The target is a bacterial PilZ domain-containing protein.

Target sequence: MVNVWDKLSNIFEHLGNKKKGTGVDYYNYNEFVPSEIQQRRSHLRIELFLPLNFWRIIRKTPGVELCDETLKRGDFQRVPTDGGMGLNLSGSGVLIISSQDFAKDDYIEIDDRIFGRQMNIYGRVIRAGSTMFDNNKICEFAVNFIKIKESDYEYLVRSIFDKIKTLRNINRKDYLNRI

Starting binder: MTPEELLRKILEARGDEEAVEEFIAEFRRLKASGDIVGAIRLISDLLSAAKAQGVPIEELEEPYEAWVRRIRRSFR

Here is the predicted structure of the unmutated complex.
């Protein structure tokens, strides 16, 4: 049965977004981004309003921490969600709103196209709360990224930097145009 | 401009006038079921698709941004 979401998915598919996702290079290995690079670049943060698709990652084995070893061992399972919206984004994290509840120390796997590039990013919820909007409850939670491919991290950080640069140029134009 | 008016105008700009009622119905269904974030995503995804296709939606960007600012204020 075709619905509006299938129609949207078909539109994005026909736009050829997948052409840019064929770049399998050295950085397509499942290696962690070096912490030194992550520390220097991950501080840049952009406000945005980004639809995000993600999985809830739940522990099959109590008390385990998410890493390459425990993932390979099968200590986790993915559970579908209704997704959410990203409100800000950096190389190290994202602030998400969702109609579903999340709690501190929950894991998620972001599985979506970000700035035109398909990414899979594992994260841990570091704080969560809720509020009301138009008489509806919304959960707001902050996620720290704990596993991301090096090439995806580099693309993400560069994309954020470029967007911040663009925003600064727009703000200068607004000021100059007022004169 | 209401979110429903924005949704309608994006679809009309895309030339999808026959789909307007279907998208409005889904937007309303999501809100009625308590999935306001899903309703927000529907509009955001459609606008993103229109922009990527080169649909002339410049006049809709400010109403969309105003709506986004309303949403952001609810988290202060």
């Amino acid at each position: 049965m075709v619905n509006v979401w299938d129609k949207l998915s078909n539109i994005f598919e026909h736009l050829g977004n997948k052409k840019k996702g064929t770049g399998v290079d050295y950085y397509n290995y499942n290696e962690f981004v070096p912490s030194e690079i992550q520390q220097r670049r991950s501080h840049l943060r952009i406000e945005l309003f980004l639809p995000l698709n993600f999985w809830r990652i739940i522990r099959k084995t109590p008390g385990v921490e998410l890493c390459d070893e425990t993932l390979k061992r099968g200590d986790f399972q993915r559970v579908p969600t209704d997704g959410g919206m990203g409100l800000n984004l950096s190389g190290s994290g994202v602030l998400i709103i969702s109609s579903q509840d999340f709690a501190k120390d929950d894991y998620i796997e972001i599985d979506d196209r970000i700035f035109g590039r398909q990414m899979n990013i594992y994260g841990r919820v570091i704080r969560a709360g809720s509020t009301m909007f138009d008489n509806n409850k919304i959960c707001e939670f902050a996620v720290n990224f704990i596993k991301i491919k090096e090439s995806d991290y580099e693309y993400l950080v560069r994309s954020i930097f470029d967007k911040i640069k663009t925003l600064r140029n727009i703000n200068r134009k607004d000021y100059l145009n007022r004169i | 401009m209401t979110p429903e008016e924005l949704l309608r105008k994006i679809l009309e700009a895309r030339g999808d006038e026959e789909a307007v009622e279907e998208f409005i119905a889904e937007f309303r269904r999501l809100k009625a079921s308590g999935d306001i974030v899903g309703a927000i995503r529907l509009i955001s995804d459609l606008l993103s698709a229109a922009k990527a296709q080169g649909v002339p939606i410049e006049e809709l960007e400010e109403p969309y941004e105003a709506w986004v600012r309303r949403i952001r204020r609810s988290f202060r």

Every structure and every effect on binding described here is a computational prediction, not a measurement.

Round 1 makes the change D35N, in the loop before the binder's third helix, and is expected to enhance affinity. Aspartate hydrogen-bonds to the target's S99 but sits near another negative charge, the target's D82. Asparagine keeps the bond while shedding the charge, which probably relieves repulsion. N35 carries forward.

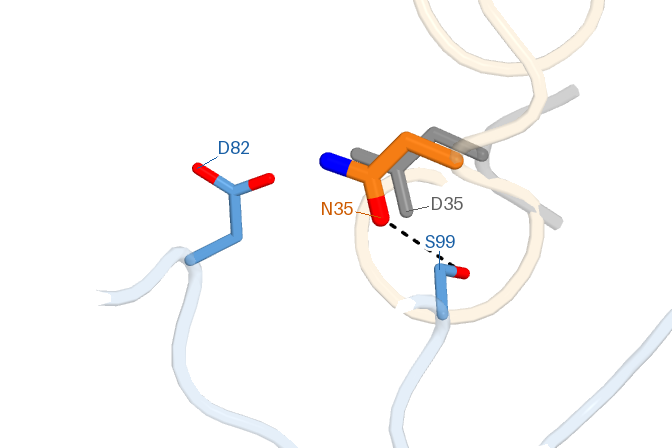
D35N beside the target's D82 and S99, with the old side chain gray, the new one orange and target residues blue. Only one of the repeated predictions is pictured each time, with dashes for its possible hydrogen bonds; the text counts only contacts that most of the models share.

Round 2 tries L42V/D45E in helix 3, and the modelled interaction gets weaker. Leucine rests against the target's W5, whereas the shorter valine only grazes W5 and L8. E45 keeps its contact with the target's F12 and adds P51, but the binder's E26 loses its hydrogen bond to W5. A looser fit around that tryptophan may be responsible, though the two changes cannot be separated. Neither is kept.

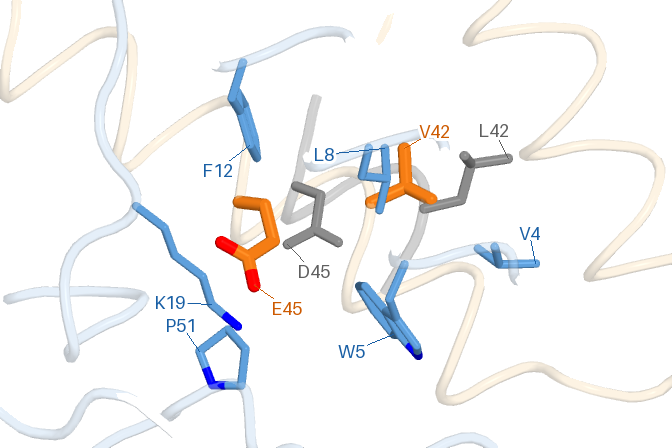
L42V/D45E with the target's V4, W5, L8, F12, K19 and P51.

In round 3, Y64L in helix 4 is strongly disfavored by the calculation. Tyrosine reaches the target's V24, while leucine finds no consistent partner. The binder's V37 also loses its hold on the target's S99, so the large ring may help position the rest of the interface. Y64 stays.

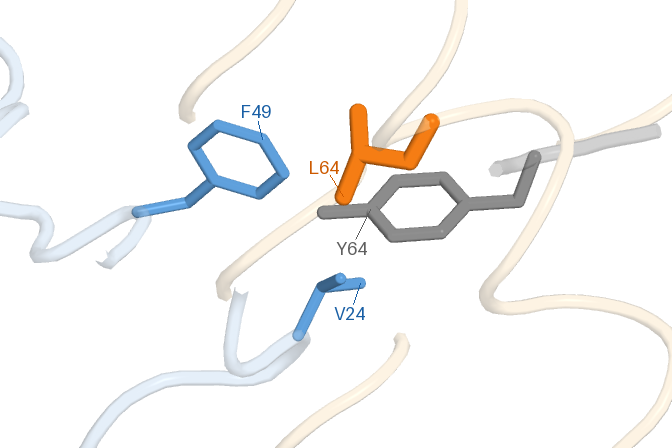
Y64L with the target's V24 and F49.

Round 4 pairs R41S/R72Y, in helices 3 and 4, and is expected to reduce affinity sharply. R41 had hydrogen-bonded to the target's N53 and the backbone of L52 and D82. R72 had bonded to the backbone of the target's L48 and L87 and formed a salt bridge with E47. Neither replacement offers arginine's positive charge or multiple hydrogen-bond donors. The variant cannot be placed reliably on the target, and both arginines are retained.

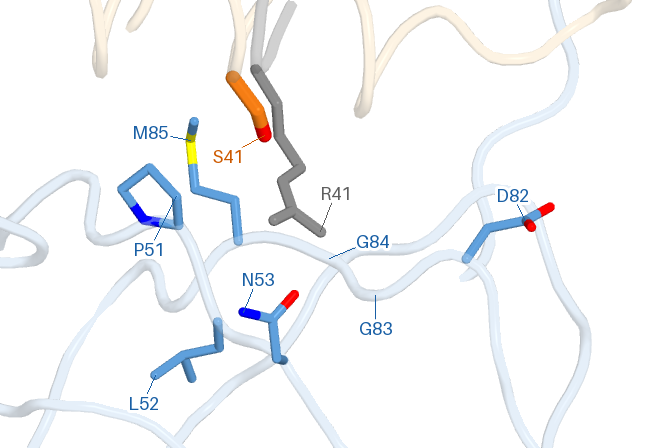
R41S with the target's P51, L52, N53 and D82 through M85.

With E26I/S48E in round 5, in helices 2 and 3, the modelled interaction becomes much weaker. E26 lies against the target's V4 and W5 and hydrogen-bonds to W5, which an isoleucine side chain cannot do. S48 only brushed the target's F12 and T22. Neither new residue makes a lasting contact, the binder shifts, and its E22, F23 and L42 lose contacts with V4 or W5. The lost hydrogen bond is a plausible cause, but E48 may contribute. Both changes are dropped.

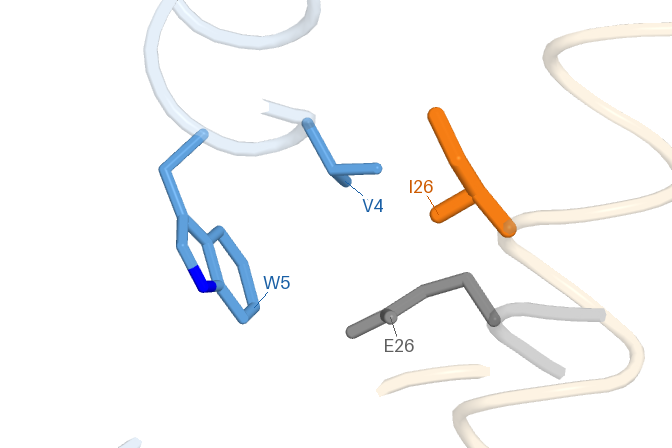
E26I with the target's V4 and W5.

The calculation strongly disfavors round 6, I40Q in helix 3. Isoleucine sits against the target's F49, and with glutamine no dependable binding arrangement emerges. A polar amide is probably a poor substitute for hydrocarbon at this greasy spot, so I40 remains.

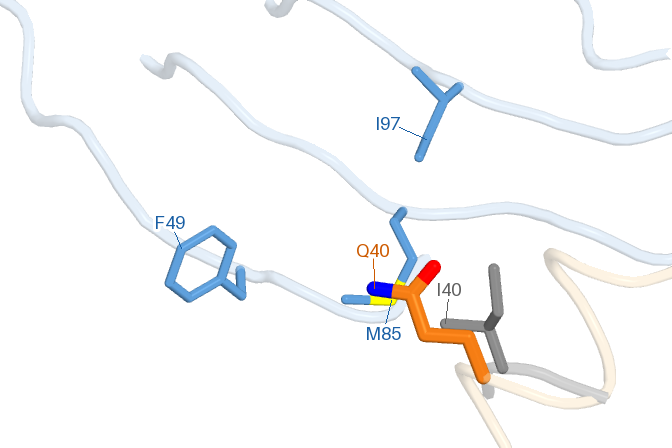
I40Q with the target's F49, M85 and I97.

Round 7 tests I36L at the start of helix 3 and is expected to reduce affinity. Leucine still touches the target's N136 and I138 and adds F133, but the backbone hydrogen bonds from binder positions 36 and 37 to the target's S99 disappear. The different branching may nudge the helix away from that serine. Isoleucine is kept.

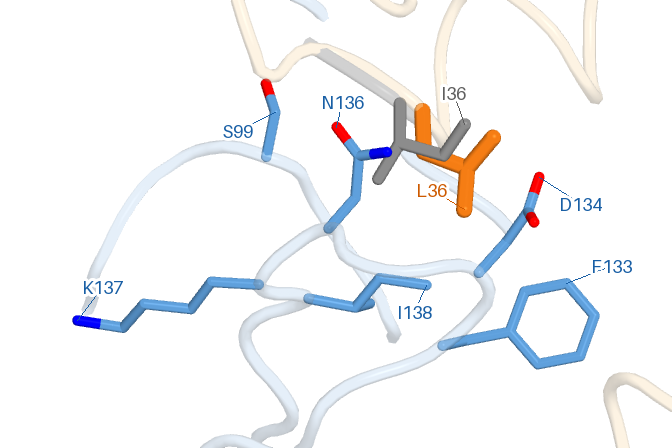
I36L with the target's S99, F133, D134 and N136 through I138.

For round 8, V37Q in helix 3, the modelled interaction is far weaker. Valine nestles among the target's G84, I97, S98, S99 and I138, with its backbone bonded to S99. Glutamine is longer and polar, probably too much so for this snug site, and the complex no longer has a trustworthy predicted arrangement. V37 stays.

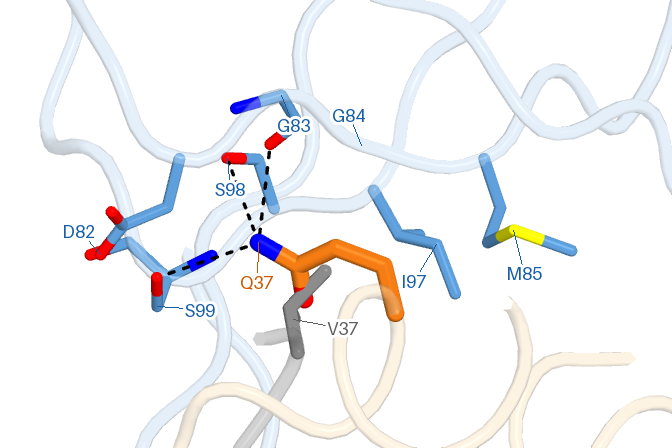
V37Q with the target's D82 through M85 and I97 through S99.

Round 9 combines F23L/I36V, in helices 2 and 3, and is disfavored by the calculation. F23 covers the target's V4 and L8, while leucine meets I11 instead. V36 preserves the backbone bond to the target's S99 but trades I138 for F133. The binder shifts, and its E26 and L42 lose their interactions with the target's W5. Either smaller side chain could have loosened the fit, and neither is adopted.

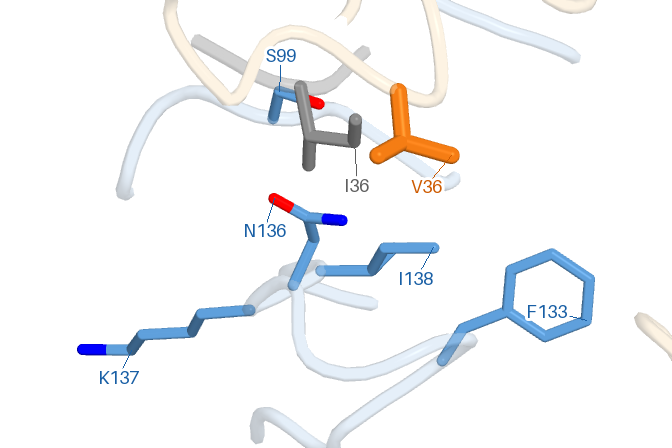
I36V with the target's S99, F133 and N136 through I138.

In round 10, G34S/R41S is expected to reduce affinity greatly. Loop position 34 only skims the target's S99 with either residue. In helix 3, S41 touches the target's P51 but gives up arginine's hydrogen bonds to L52, N53 and D82, along with its contacts with G84 and M85. Both variants carrying R41S fare badly, which suggests that this network matters, although the change is never tested alone. The pair is discarded.

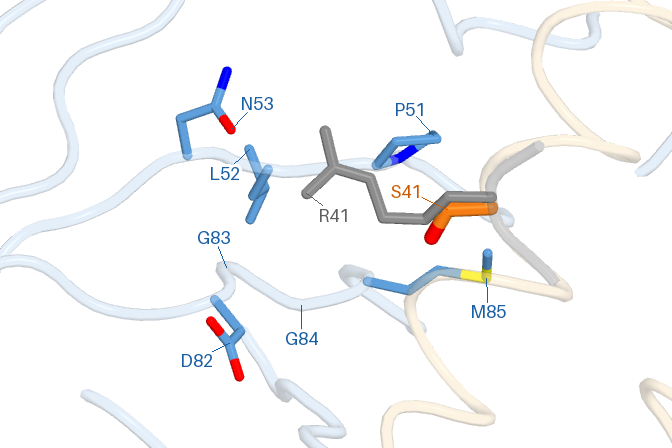
R41S with the target's P51, L52, N53 and D82 through M85.

Round 11 makes the single change R72M in helix 4, and the modelled interaction gets much weaker. Methionine is long and flexible, but cannot replace the salt bridge to the target's E47 or the bonds to the backbone of L48 and L87. As in round 4, the binder's placement becomes uncertain. Arginine's charged tip appears to be what counts, and R72 is retained.

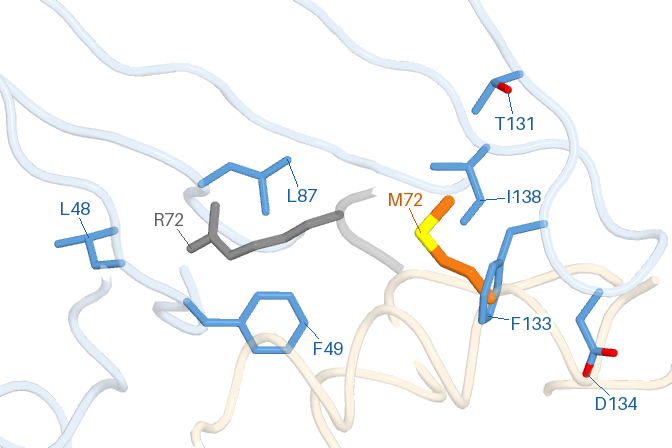
R72M laid onto the earlier design's pose, with the target's L48, F49, L87, T131, F133, D134 and I138.

Round 12 introduces D45Y/S74A, in helices 3 and 4, and is favored by the calculation. Aspartate touched only the target's F12. Tyrosine spreads across W5, L8, F12 and P51, and hydrogen-bonds to D112 and the backbone of N53. A74 stays against the target's F133, though its backbone bond to T131 is absent in this model. The ring filling a largely hydrophobic space is the likeliest explanation, but alanine's share is unknown. Both changes join N35 in the best design so far.

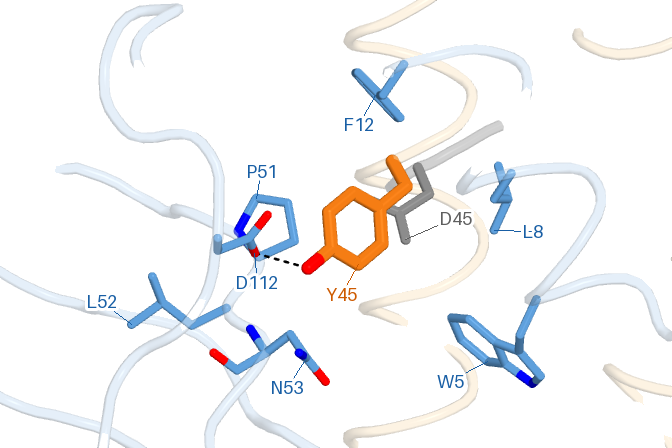
D45Y with the target's W5, L8, F12, P51, L52, N53 and D112.

A large drop in affinity is expected from round 13, L42F in helix 3. Phenylalanine adds the target's V4 and L8 to the existing W5 contact, while the binder's F23 loses touch with the target's K7. These contacts do not explain so large a penalty, although crowding is possible. Leucine stays.

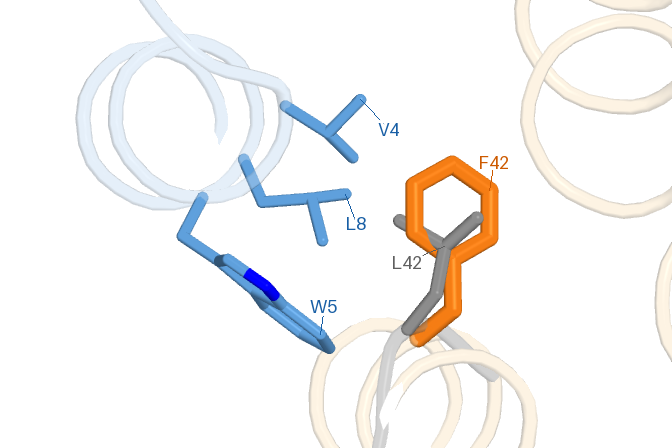
L42F with the target's V4, W5 and L8.

With F75V in round 14, near the end of helix 4, the modelled interaction gets stronger. Valine keeps the target's I97 and E140, leaves T131 and I138, and picks up L87. The binder's N35 and R41 also lose hydrogen bonds to the target's D82, so the contacts offer no obvious reason for the gain. A compact hydrophobic side chain may simply sit more comfortably against these strands. V75 carries forward.

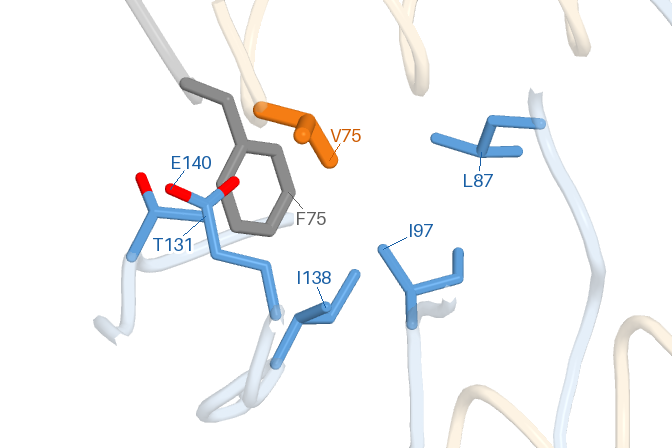
F75V with the target's L87, I97, T131, I138 and E140.

Round 15, I71P in helix 4, is heavily disfavored by the calculation. Isoleucine spans the target's F49 and F133, and with proline the binder has no reliable position on the target. Proline offers less hydrophobic reach and lacks the backbone NH that a helix needs, so it may disturb the neighboring R72 as well. I71 remains.

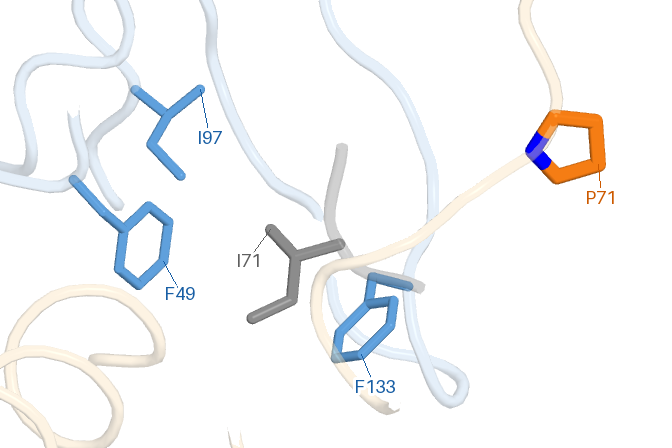
I71P laid onto the earlier design's pose, with the target's F49, I97 and F133.

In round 16, A19Q in helix 2 is expected to leave affinity essentially unchanged. Both side chains merely graze the target's K7, and the binder's E22 regains a contact with the target's V4. This edge position seems to contribute little, and alanine is kept.

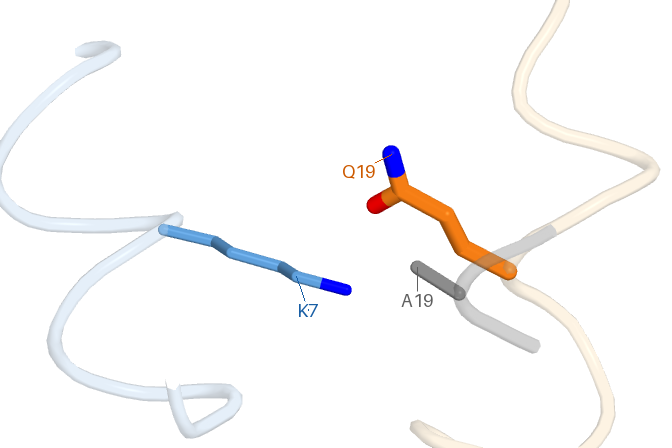
A19Q with the target's K7.

Round 17 tries I36L/R70E, in helices 3 and 4, and the modelled interaction stays about the same. L36 keeps the target's N136 and exchanges I138 for F133. E70 still touches F133 but loses arginine's salt bridge to the target's D134, which the binder's K31 now pairs with, perhaps in compensation. I36 had already lost its backbone bond to the target's S99, which may be why leucine shows no net cost here, unlike in round 7. The pair is not adopted.

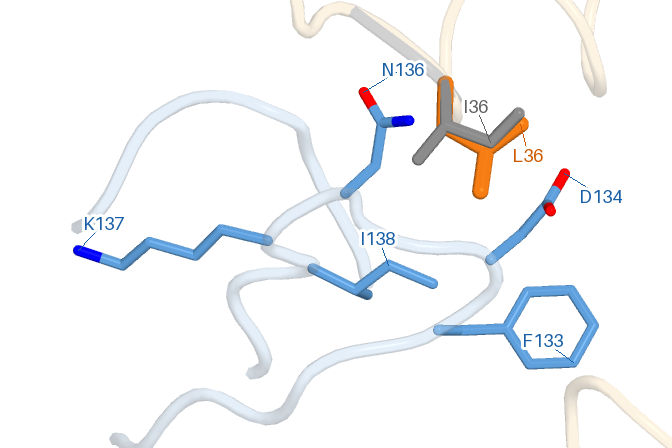
I36L with the target's F133, D134 and N136 through I138.

The best design overall carries D35N/D45Y/S74A/F75V. It has a confidently modelled interface and is predicted to bind far more strongly than the starting binder.

Final binder: MTPEELLRKILEARGDEEAVEEFIAEFRRLKASGNIVGAIRLISYLLSAAKAQGVPIEELEEPYEAWVRRIRRAVR

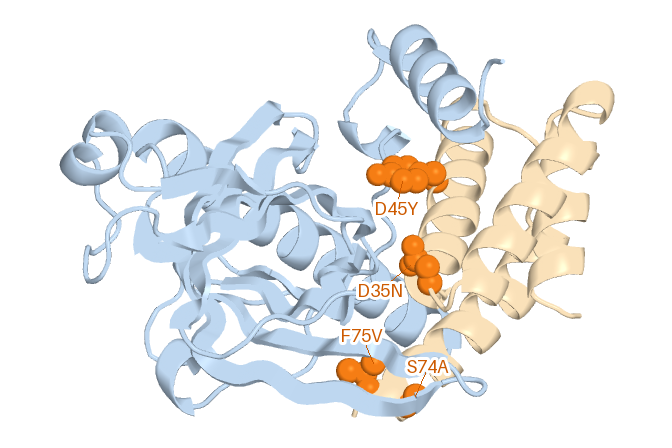
The final complex, with the target pale blue, the binder pale orange and side chains that differ from the start as orange spheres.

Against the target's strands and nearby loops, the predictions favor well-fitted hydrophobic side chains on the binder: valine at 37 and 75, and isoleucine at 40 and 71, with isoleucine the safest choice at 36. They favor arginine at 72, and probably at 41, to hydrogen-bond with the target's backbone, and a neutral amide at 35 beside the target's S99 and D82. Tyrosine is preferred at 64.

Against the target's N-terminal helix, they favor leucine at binder position 42. Evidence from paired changes also supports phenylalanine at 23, glutamate at 26 to bond with the target's W5, and tyrosine at 45 to cover W5, L8, F12 and P51.

The calculations disfavor glutamine at the hydrophobic positions 37 and 40, negative charge at 35, proline at 71 and extra bulk at 42. Touching more of the target is no guarantee of a predicted gain, since a phenylalanine is disfavored at 42 and removing one is favored at 75.